User: My target is a bacterial HicB family antitoxin from a type II toxin-antitoxin system: MTEAQRYPAHVFYSEEDEGFIAIAPDLPGCSAFGDTQEEAVGELRDAIVAWQMAARQAGNPVPEPSQPSSWARRAEMSSAK

My starting binder is a nanobody: EVQLLESGGGEVQPGGSLRLSCAASGFDFMYADMSWYRQAPGKQREWVSTIFSVGITKYAESVKGRFTISRDNAKNTLYLQMSSLRAEDTAVYYCAKHLPSGGRIIPGRYAYWGQGTLVTVKP

Folding the sequences together gives this model.
Amino acid sequence: MTEAQRYPAHVFYSEEDEGFIAIAPDLPGCSAFGDTQEEAVGELRDAIVAWQMAARQAGNPVPEPSQPSSWARRAEMSSAK
Amino acid sequence: EVQLLESGGGEVQPGGSLRLSCAASGFDFMYADMSWYRQAPGKQREWVSTIFSVGITKYAESVKGRFTISRDNAKNTLYLQMSSLRAEDTAVYYCAKHLPSGGRIIPGRYAYWGQGTLVTVKP
Repeated sequence: MTEAQRYPAHVFYSEEDEGFIAIAPDLPGCSAFGDTQEEAVGELRDAIVAWQMAARQAGNPVPEPSQPSSWARRAEMSSAK
Repeated sequence: EVQLLESGGGEVQPGGSLRLSCAASGFDFMYADMSWYRQAPGKQREWVSTIFSVGITKYAESVKGRFTISRDNAKNTLYLQMSSLRAEDTAVYYCAKHLPSGGRIIPGRYAYWGQGTLVTVKP
């Protein structure tokens, strides 16, 4: 698993682009497009690497990946509530 | 709907400067790749510069060192700072929205265009 895969991804359909946009919310502006949800997430991995490179070249910090909330864990969330 | 509205064009002397603006609406600006193109009288539209959603910028060789592309995601606005202007820079300048590509322009993908703003560099 690459470091890029540790960033949470959000995927949504774009009516104006007629396809799927995947974003990494921890990395402002980091996005990619695909004709399917799977393709968009795959393209996002390359976009994350590009974002990190651009940030380093500008001397900006690279945010760490967010952790999922505890309720997002299936078995653990059921038990906690 | 996607809307792109260019402004800031005008007449300028050789060696002068202008800043073009493109107000964008109808899409999530922060996640789009944005470009400037230009079309001189009697010529085909040519690429000038791109700023990618991931922060990478690229320039046509003819404008490197003279033009700077930038964006303000909070204002949904794309800019082109032009300096050291020459007569050959006279053209209608167009703002364009592209699909996000992670720093590469993907041929054959959709682009949305503004109506353009005229820049005239006097002889």

Where do they meet?

Advisor: The nanobody covers target strand residues I21, I23 and S31 to F33, loop residues E16, D17 and P28 to C30, and a helix bearing A47, A50 and W51. Numbering is sequential along each chain, not by an antibody scheme. All structures and outcomes here are computed predictions, not measurements.

User: The first mutant combines Y31K and K97R. Binder Y31, in CDR1, rests on target I23, G29, C30 and S31, with a backbone hydrogen bond to S31. Binder K97, in CDR3, forms a salt bridge with target D17. Is the pair beneficial, detrimental or neutral?

Advisor: Detrimental, as predicted, so the start remains the working design. No reliable bound arrangement emerges. Lysine may suit the partly hydrophobic patch poorly, or arginine may distort the salt bridge; the two effects cannot be separated.

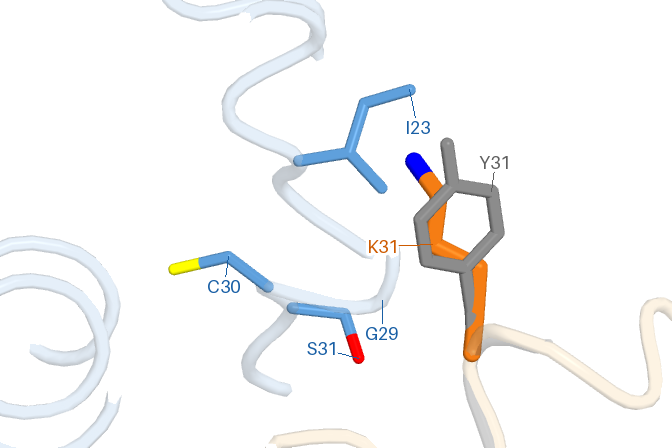
Y31K overlaid on the earlier pose, with the old side chain gray, the new one orange, and target I23, G29, C30 and S31 blue. In every panel, a dashed line is a polar contact in that particular model; the description keeps to bonds found in a majority of the models.

User: Binder V54, in CDR2, sits against target A47, A50 and W51. Does V54L bind more tightly or more loosely than the working design?

Advisor: More loosely, by prediction, so valine stays. The mutant has no dependable placement on the target. Leucine is also hydrophobic, but its longer reach may crowd the helix.

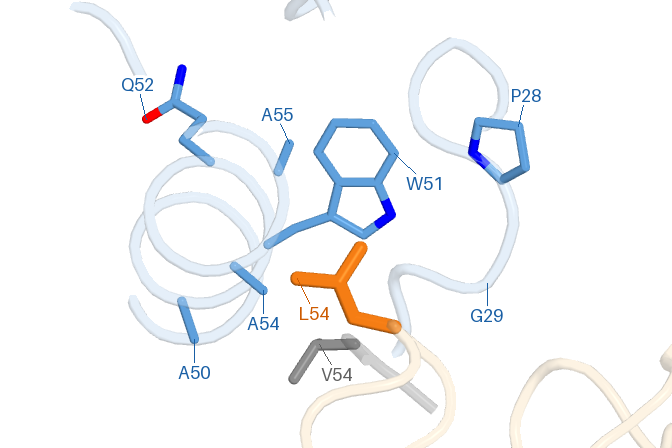
V54L overlaid on the earlier pose, near target P28, G29, A50 and W51.

User: V54Y puts an aromatic ring in place of that valine beside target A47, A50 and W51. Can I order it without worrying about losing binding?

Advisor: No, binding is expected to drop, and the working design stands. Its contacts are uncertain, but the ring is probably too bulky for this spot.

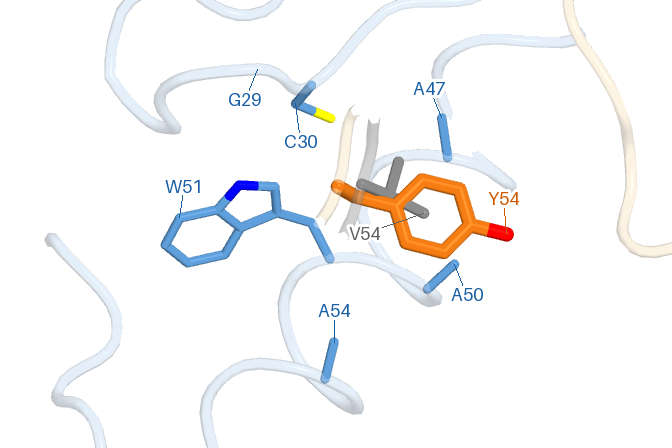
V54Y overlaid on the earlier pose, near target A47, A50 and W51.

User: Binder L99, in CDR3, touches target D17 and F33. Is it correct to say that L99P outperforms the working design?

Advisor: Yes, by a large predicted margin, and it becomes the working design. P99 touches the same two residues, so the contacts alone do not explain the gain. Proline restricts the backbone and, next to binder P100, may hold CDR3 in a shape that fits the target.

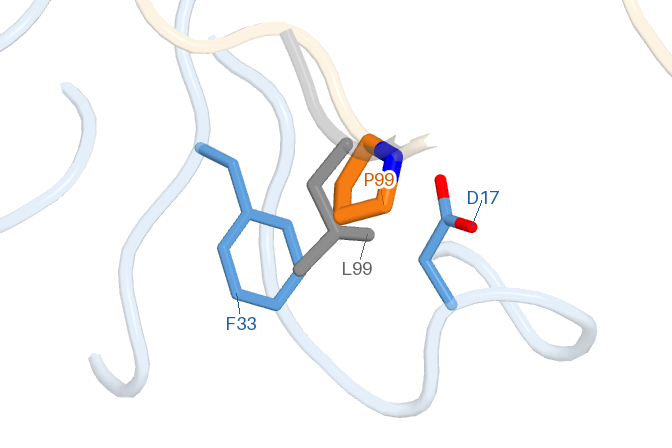
L99P beside target D17 and F33.

User: Binder Y112, in CDR3, lies against target E16 and hydrogen bonds to its backbone. Imagine a version differing only by Y112F. How would its affinity compare?

Advisor: Predicted affinity is roughly unchanged, and the working design keeps tyrosine. Phenylalanine still lies against target E16 but lacks the hydroxyl for the hydrogen bond, suggesting that this bond adds little.

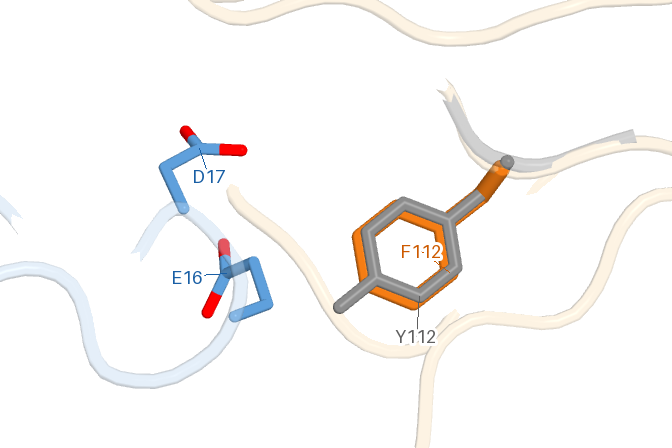
Y112F beside target E16 and D17.

User: K97Y replaces the lysine paired with target D17. Which label fits: beneficial, detrimental or neutral?

Advisor: Strongly detrimental in the prediction, so lysine stays. The mutant finds no convincing pose. Tyrosine has no positive charge to offer this acidic loop, and its ring may also be hard to accommodate.

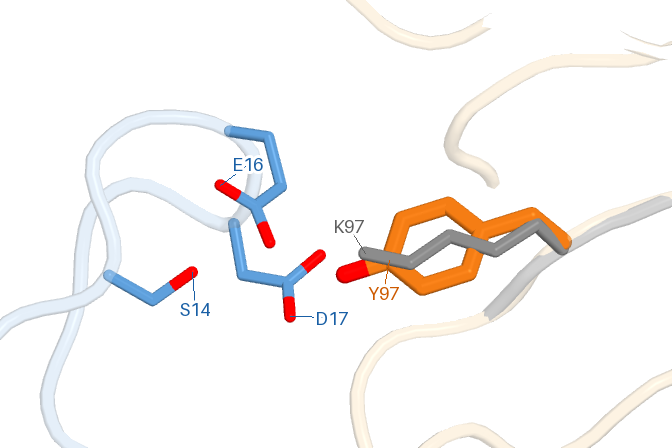
K97Y overlaid on the earlier pose, near target S14, E16 and D17.

User: Next come F52S and V54I together, in CDR2. Binder F52 has no consistent target contact, while V54 now touches target C30, A47 and W51. Is binding tighter or looser?

Advisor: Looser, as modelled, and neither mutation is kept. Binder S52 also makes no consistent contact, and I54 touches target C30, A50 and W51, trading A47 for A50. The extra carbon may shift the fit, or F52 may support the loop; this pair cannot distinguish them.

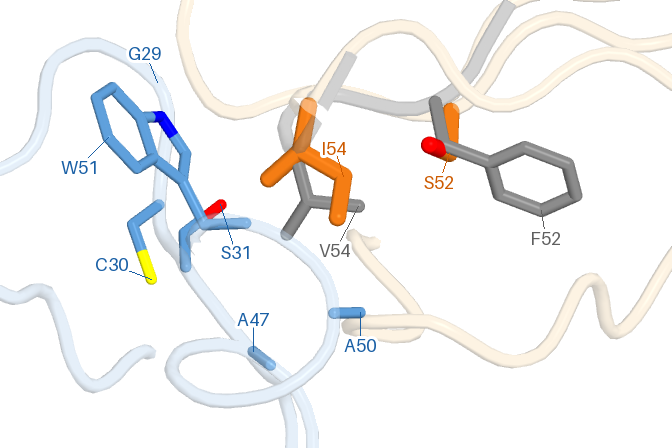
V54I and F52S, with target C30, A47, A50 and W51.

User: Can I order V54W with Y112N without losing binding? The valine meets target C30, A47 and W51, and the tyrosine contacts target E16 and bonds to its backbone.

Advisor: No, predicted binding falls sharply, so the working design is unchanged. There is no trustworthy pose to inspect. Tryptophan plausibly overfills the space by the helix, while asparagine gives up the ring against target E16. Either could be responsible.

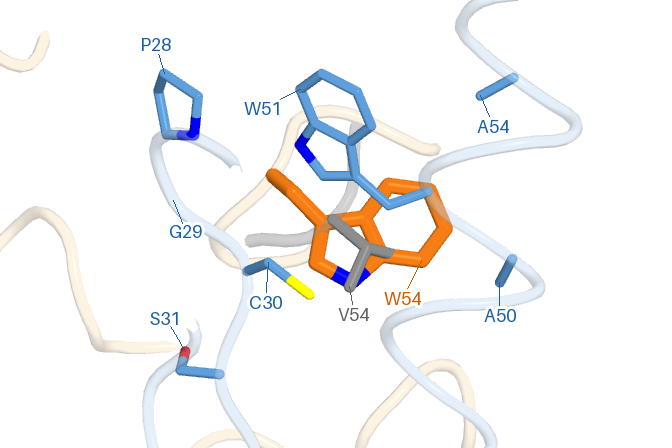
V54W among target G29, C30, A50 and W51.

User: Consider Y31N with R109F. Binder Y31 now touches target I23, G29 and S31, keeping its backbone hydrogen bond, and binder R109, in CDR3, leans on target F33. Does this mutant outperform the working design?

Advisor: No, it is predicted to underperform badly and is set aside. Its placement is unresolved. Small, polar asparagine may cover target I23 poorly, and losing arginine makes the binder less positive near an acidic surface, but neither effect is isolated.

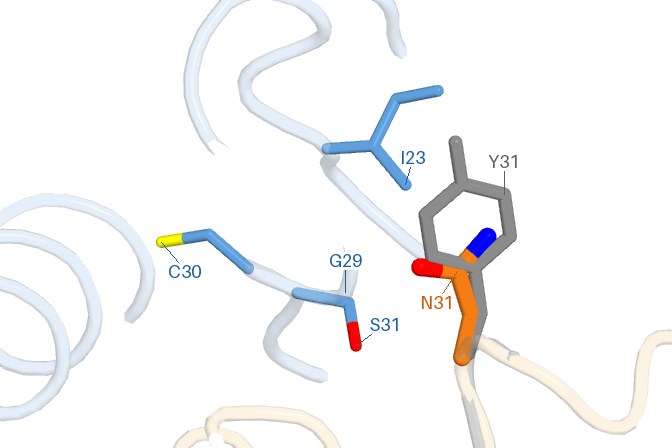
Y31N overlaid on the earlier pose, near target I23, G29, C30 and S31.

User: Imagine P99K with P100M. Binder P99 touches target D17 and F33. Binder P100 lies on target I21, S31, A32 and F33, with a hydrogen bond between its backbone and that of F33. How would affinity compare?

Advisor: Computed affinity is far lower, so both prolines stay. No clear binding mode appears. Two flexible residues may loosen the loop that presents its backbone to the target strand.

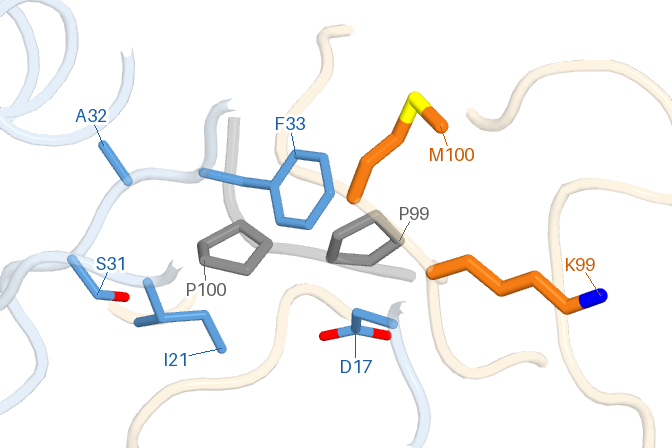
P99K and P100M overlaid on the earlier pose, near target D17, I21 and S31 to F33.

User: Choose a label for P99Y alone, at the contact with target D17 and F33: beneficial, detrimental or neutral.

Advisor: Detrimental, with a large predicted loss, and it is not kept. Its contacts cannot be assigned with confidence. Proline outranks both leucine and tyrosine here, which suggests that backbone shape matters more than a large hydrophobic surface.

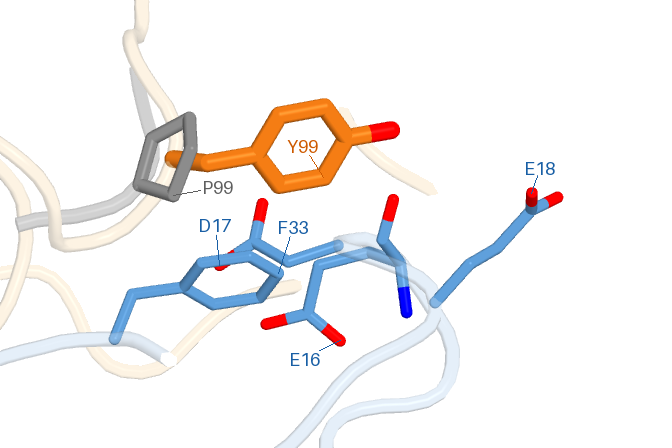
P99Y overlaid on the earlier pose, near target E16, D17, E18 and F33.

User: Now take Y31L with Y110R. Binder Y31 contacts target I23, G29 and S31, while Y110, in CDR3, has no stable partner on the target. Does this mutant bind more tightly or more loosely?

Advisor: More tightly, by prediction, and both mutations join L99P in the working design. Binder L31 retains target I23 and S31, including the backbone hydrogen bond, and touches F12 instead of G29. Binder R110 gains a salt bridge with target E18. Better hydrophobic fit and added charge pairing are both plausible, and neither can take sole credit.

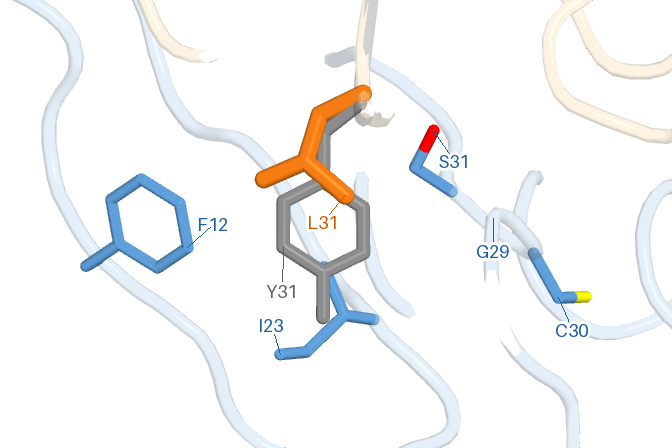
Y31L among target F12, I23, G29, C30 and S31.

User: In this working design, binder V54 touches target C30, A47, A50 and W51. Can I order V54I by itself without risking binding?

Advisor: No, binding is predicted to weaken, so valine remains. Isoleucine keeps target C30, A50 and W51 but loses A47. Binder M30 also loses contact with target G29, and binder I56 with target A50. Even one added carbon seems to displace neighboring contacts, consistent with the losses for leucine and tyrosine.

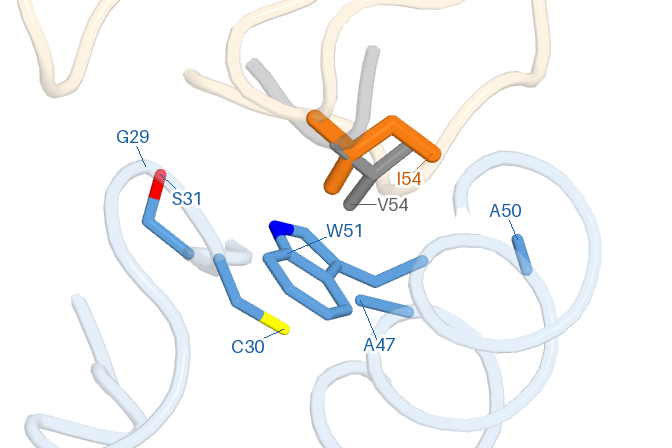
V54I among target C30, A47, A50 and W51.

User: Binder K97 now forms salt bridges with target E16 and D17, and binder R104, also in CDR3, with target E43. Is it correct that K97E with R104T outperforms the working design?

Advisor: No, it fares far worse in the prediction, and both are dropped. The complex has no well-defined arrangement. Glutamate probably repels the acidic loop, and threonine cannot replace the salt bridge to the helix, though their shares of the loss are unknown.

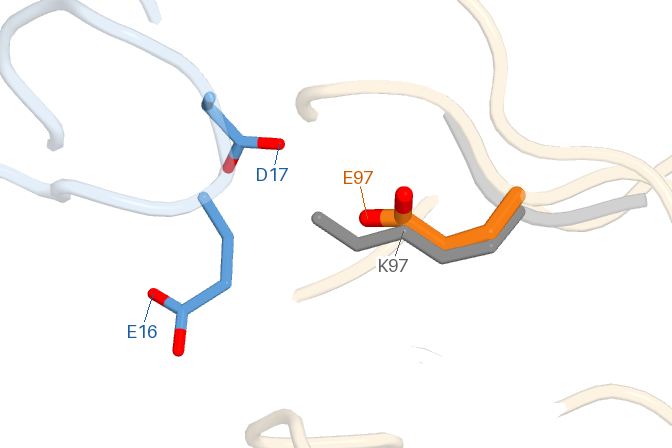
K97E beside target E16 and D17.

User: Binder P100 now rests on target S31, A32 and F33, with its backbone bonded to that of F33. If the only difference is P100I, how does affinity compare?

Advisor: Expected affinity is much lower, so proline stays. No credible pose results. Isoleucine is hydrophobic too, but it is branched and lacks proline's ring, which may spoil the close approach of the two backbones.

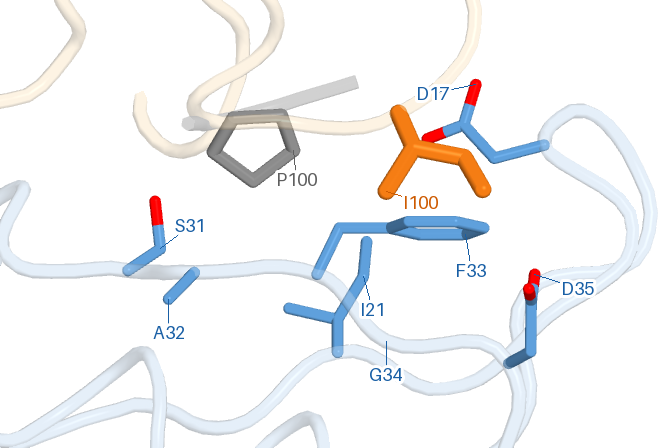
P100I overlaid on the earlier pose, near target I21, S31, A32 and F33.

User: And P100Y, replacing the same proline on target S31, A32 and F33: beneficial, detrimental or neutral?

Advisor: Heavily detrimental, as modelled, leaving the working design as it is. The new contacts are uncertain. With both aliphatic and aromatic replacements losing, this position probably depends on proline's compact, constrained shape.

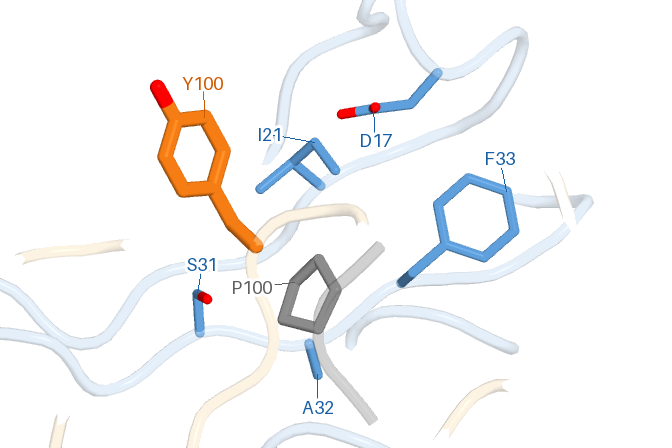
P100Y among target I21, S31, A32 and F33.

User: Binder G102, in CDR3, only grazes target S31, D46, A47 and A50. Does G102A bind more tightly or more loosely?

Advisor: More tightly, in the prediction, and it enters the working design. Binder A102 settles against target D46 and A47, and binder R110 gains close contacts with target D17 and E18. The added methyl group likely fills a small gap by the helix and may steady the loop.

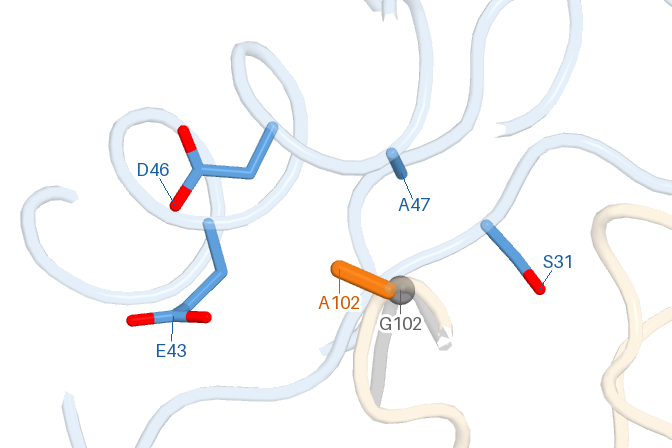
G102A beside target S31, E43, D46 and A47.

User: Which design is best overall?

Advisor: The one carrying Y31L, L99P, G102A and Y110R. It is predicted to bind far better than the start, with a confidently modelled interface.

Its sequence is: EVQLLESGGGEVQPGGSLRLSCAASGFDFMLADMSWYRQAPGKQREWVSTIFSVGITKYAESVKGRFTISRDNAKNTLYLQMSSLRAEDTAVYYCAKHPPSAGRIIPGRRAYWGQGTLVTVKP

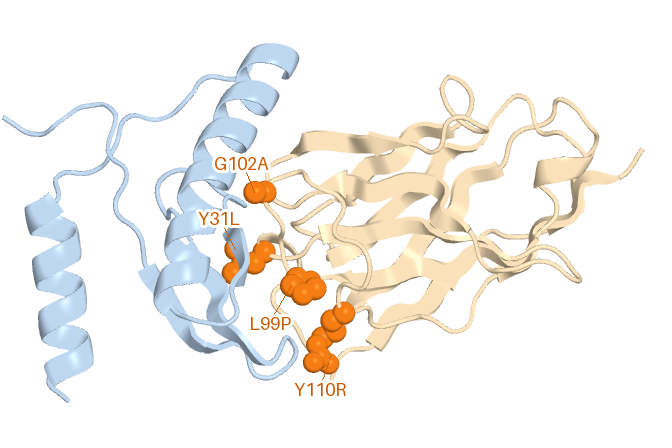
The final complex, with the target pale blue, the binder pale orange, and side chains that differ from the start as orange spheres.

User: What does this target want from a binder?

Advisor: The predictions favor compact hydrophobic contacts bordered by positive charge. At the center, they favor prolines at binder 99 and 100 against target F33, with P100 making a backbone hydrogen bond. Along the target helix, they favor small side chains: valine at binder 54 and alanine at 102. Leucine at binder 31 fits beside target F12 and I23, although its gain appears only together with Y110R.

Around that center, binder K97 pairs with target E16 and D17, R104 with target E43 and D46, and R110 with target E18. Of these, only K97 is changed on its own. At binder 112, either tyrosine or phenylalanine serves against target E16. Binder M30 and S53 also contact the target around G29, but no mutant probes them.

The predictions argue against enlarging V54, replacing either proline, or removing the positive charge at binder 97. Less certainly, since the evidence comes from paired mutations, they also disfavor lysine or asparagine at binder 31.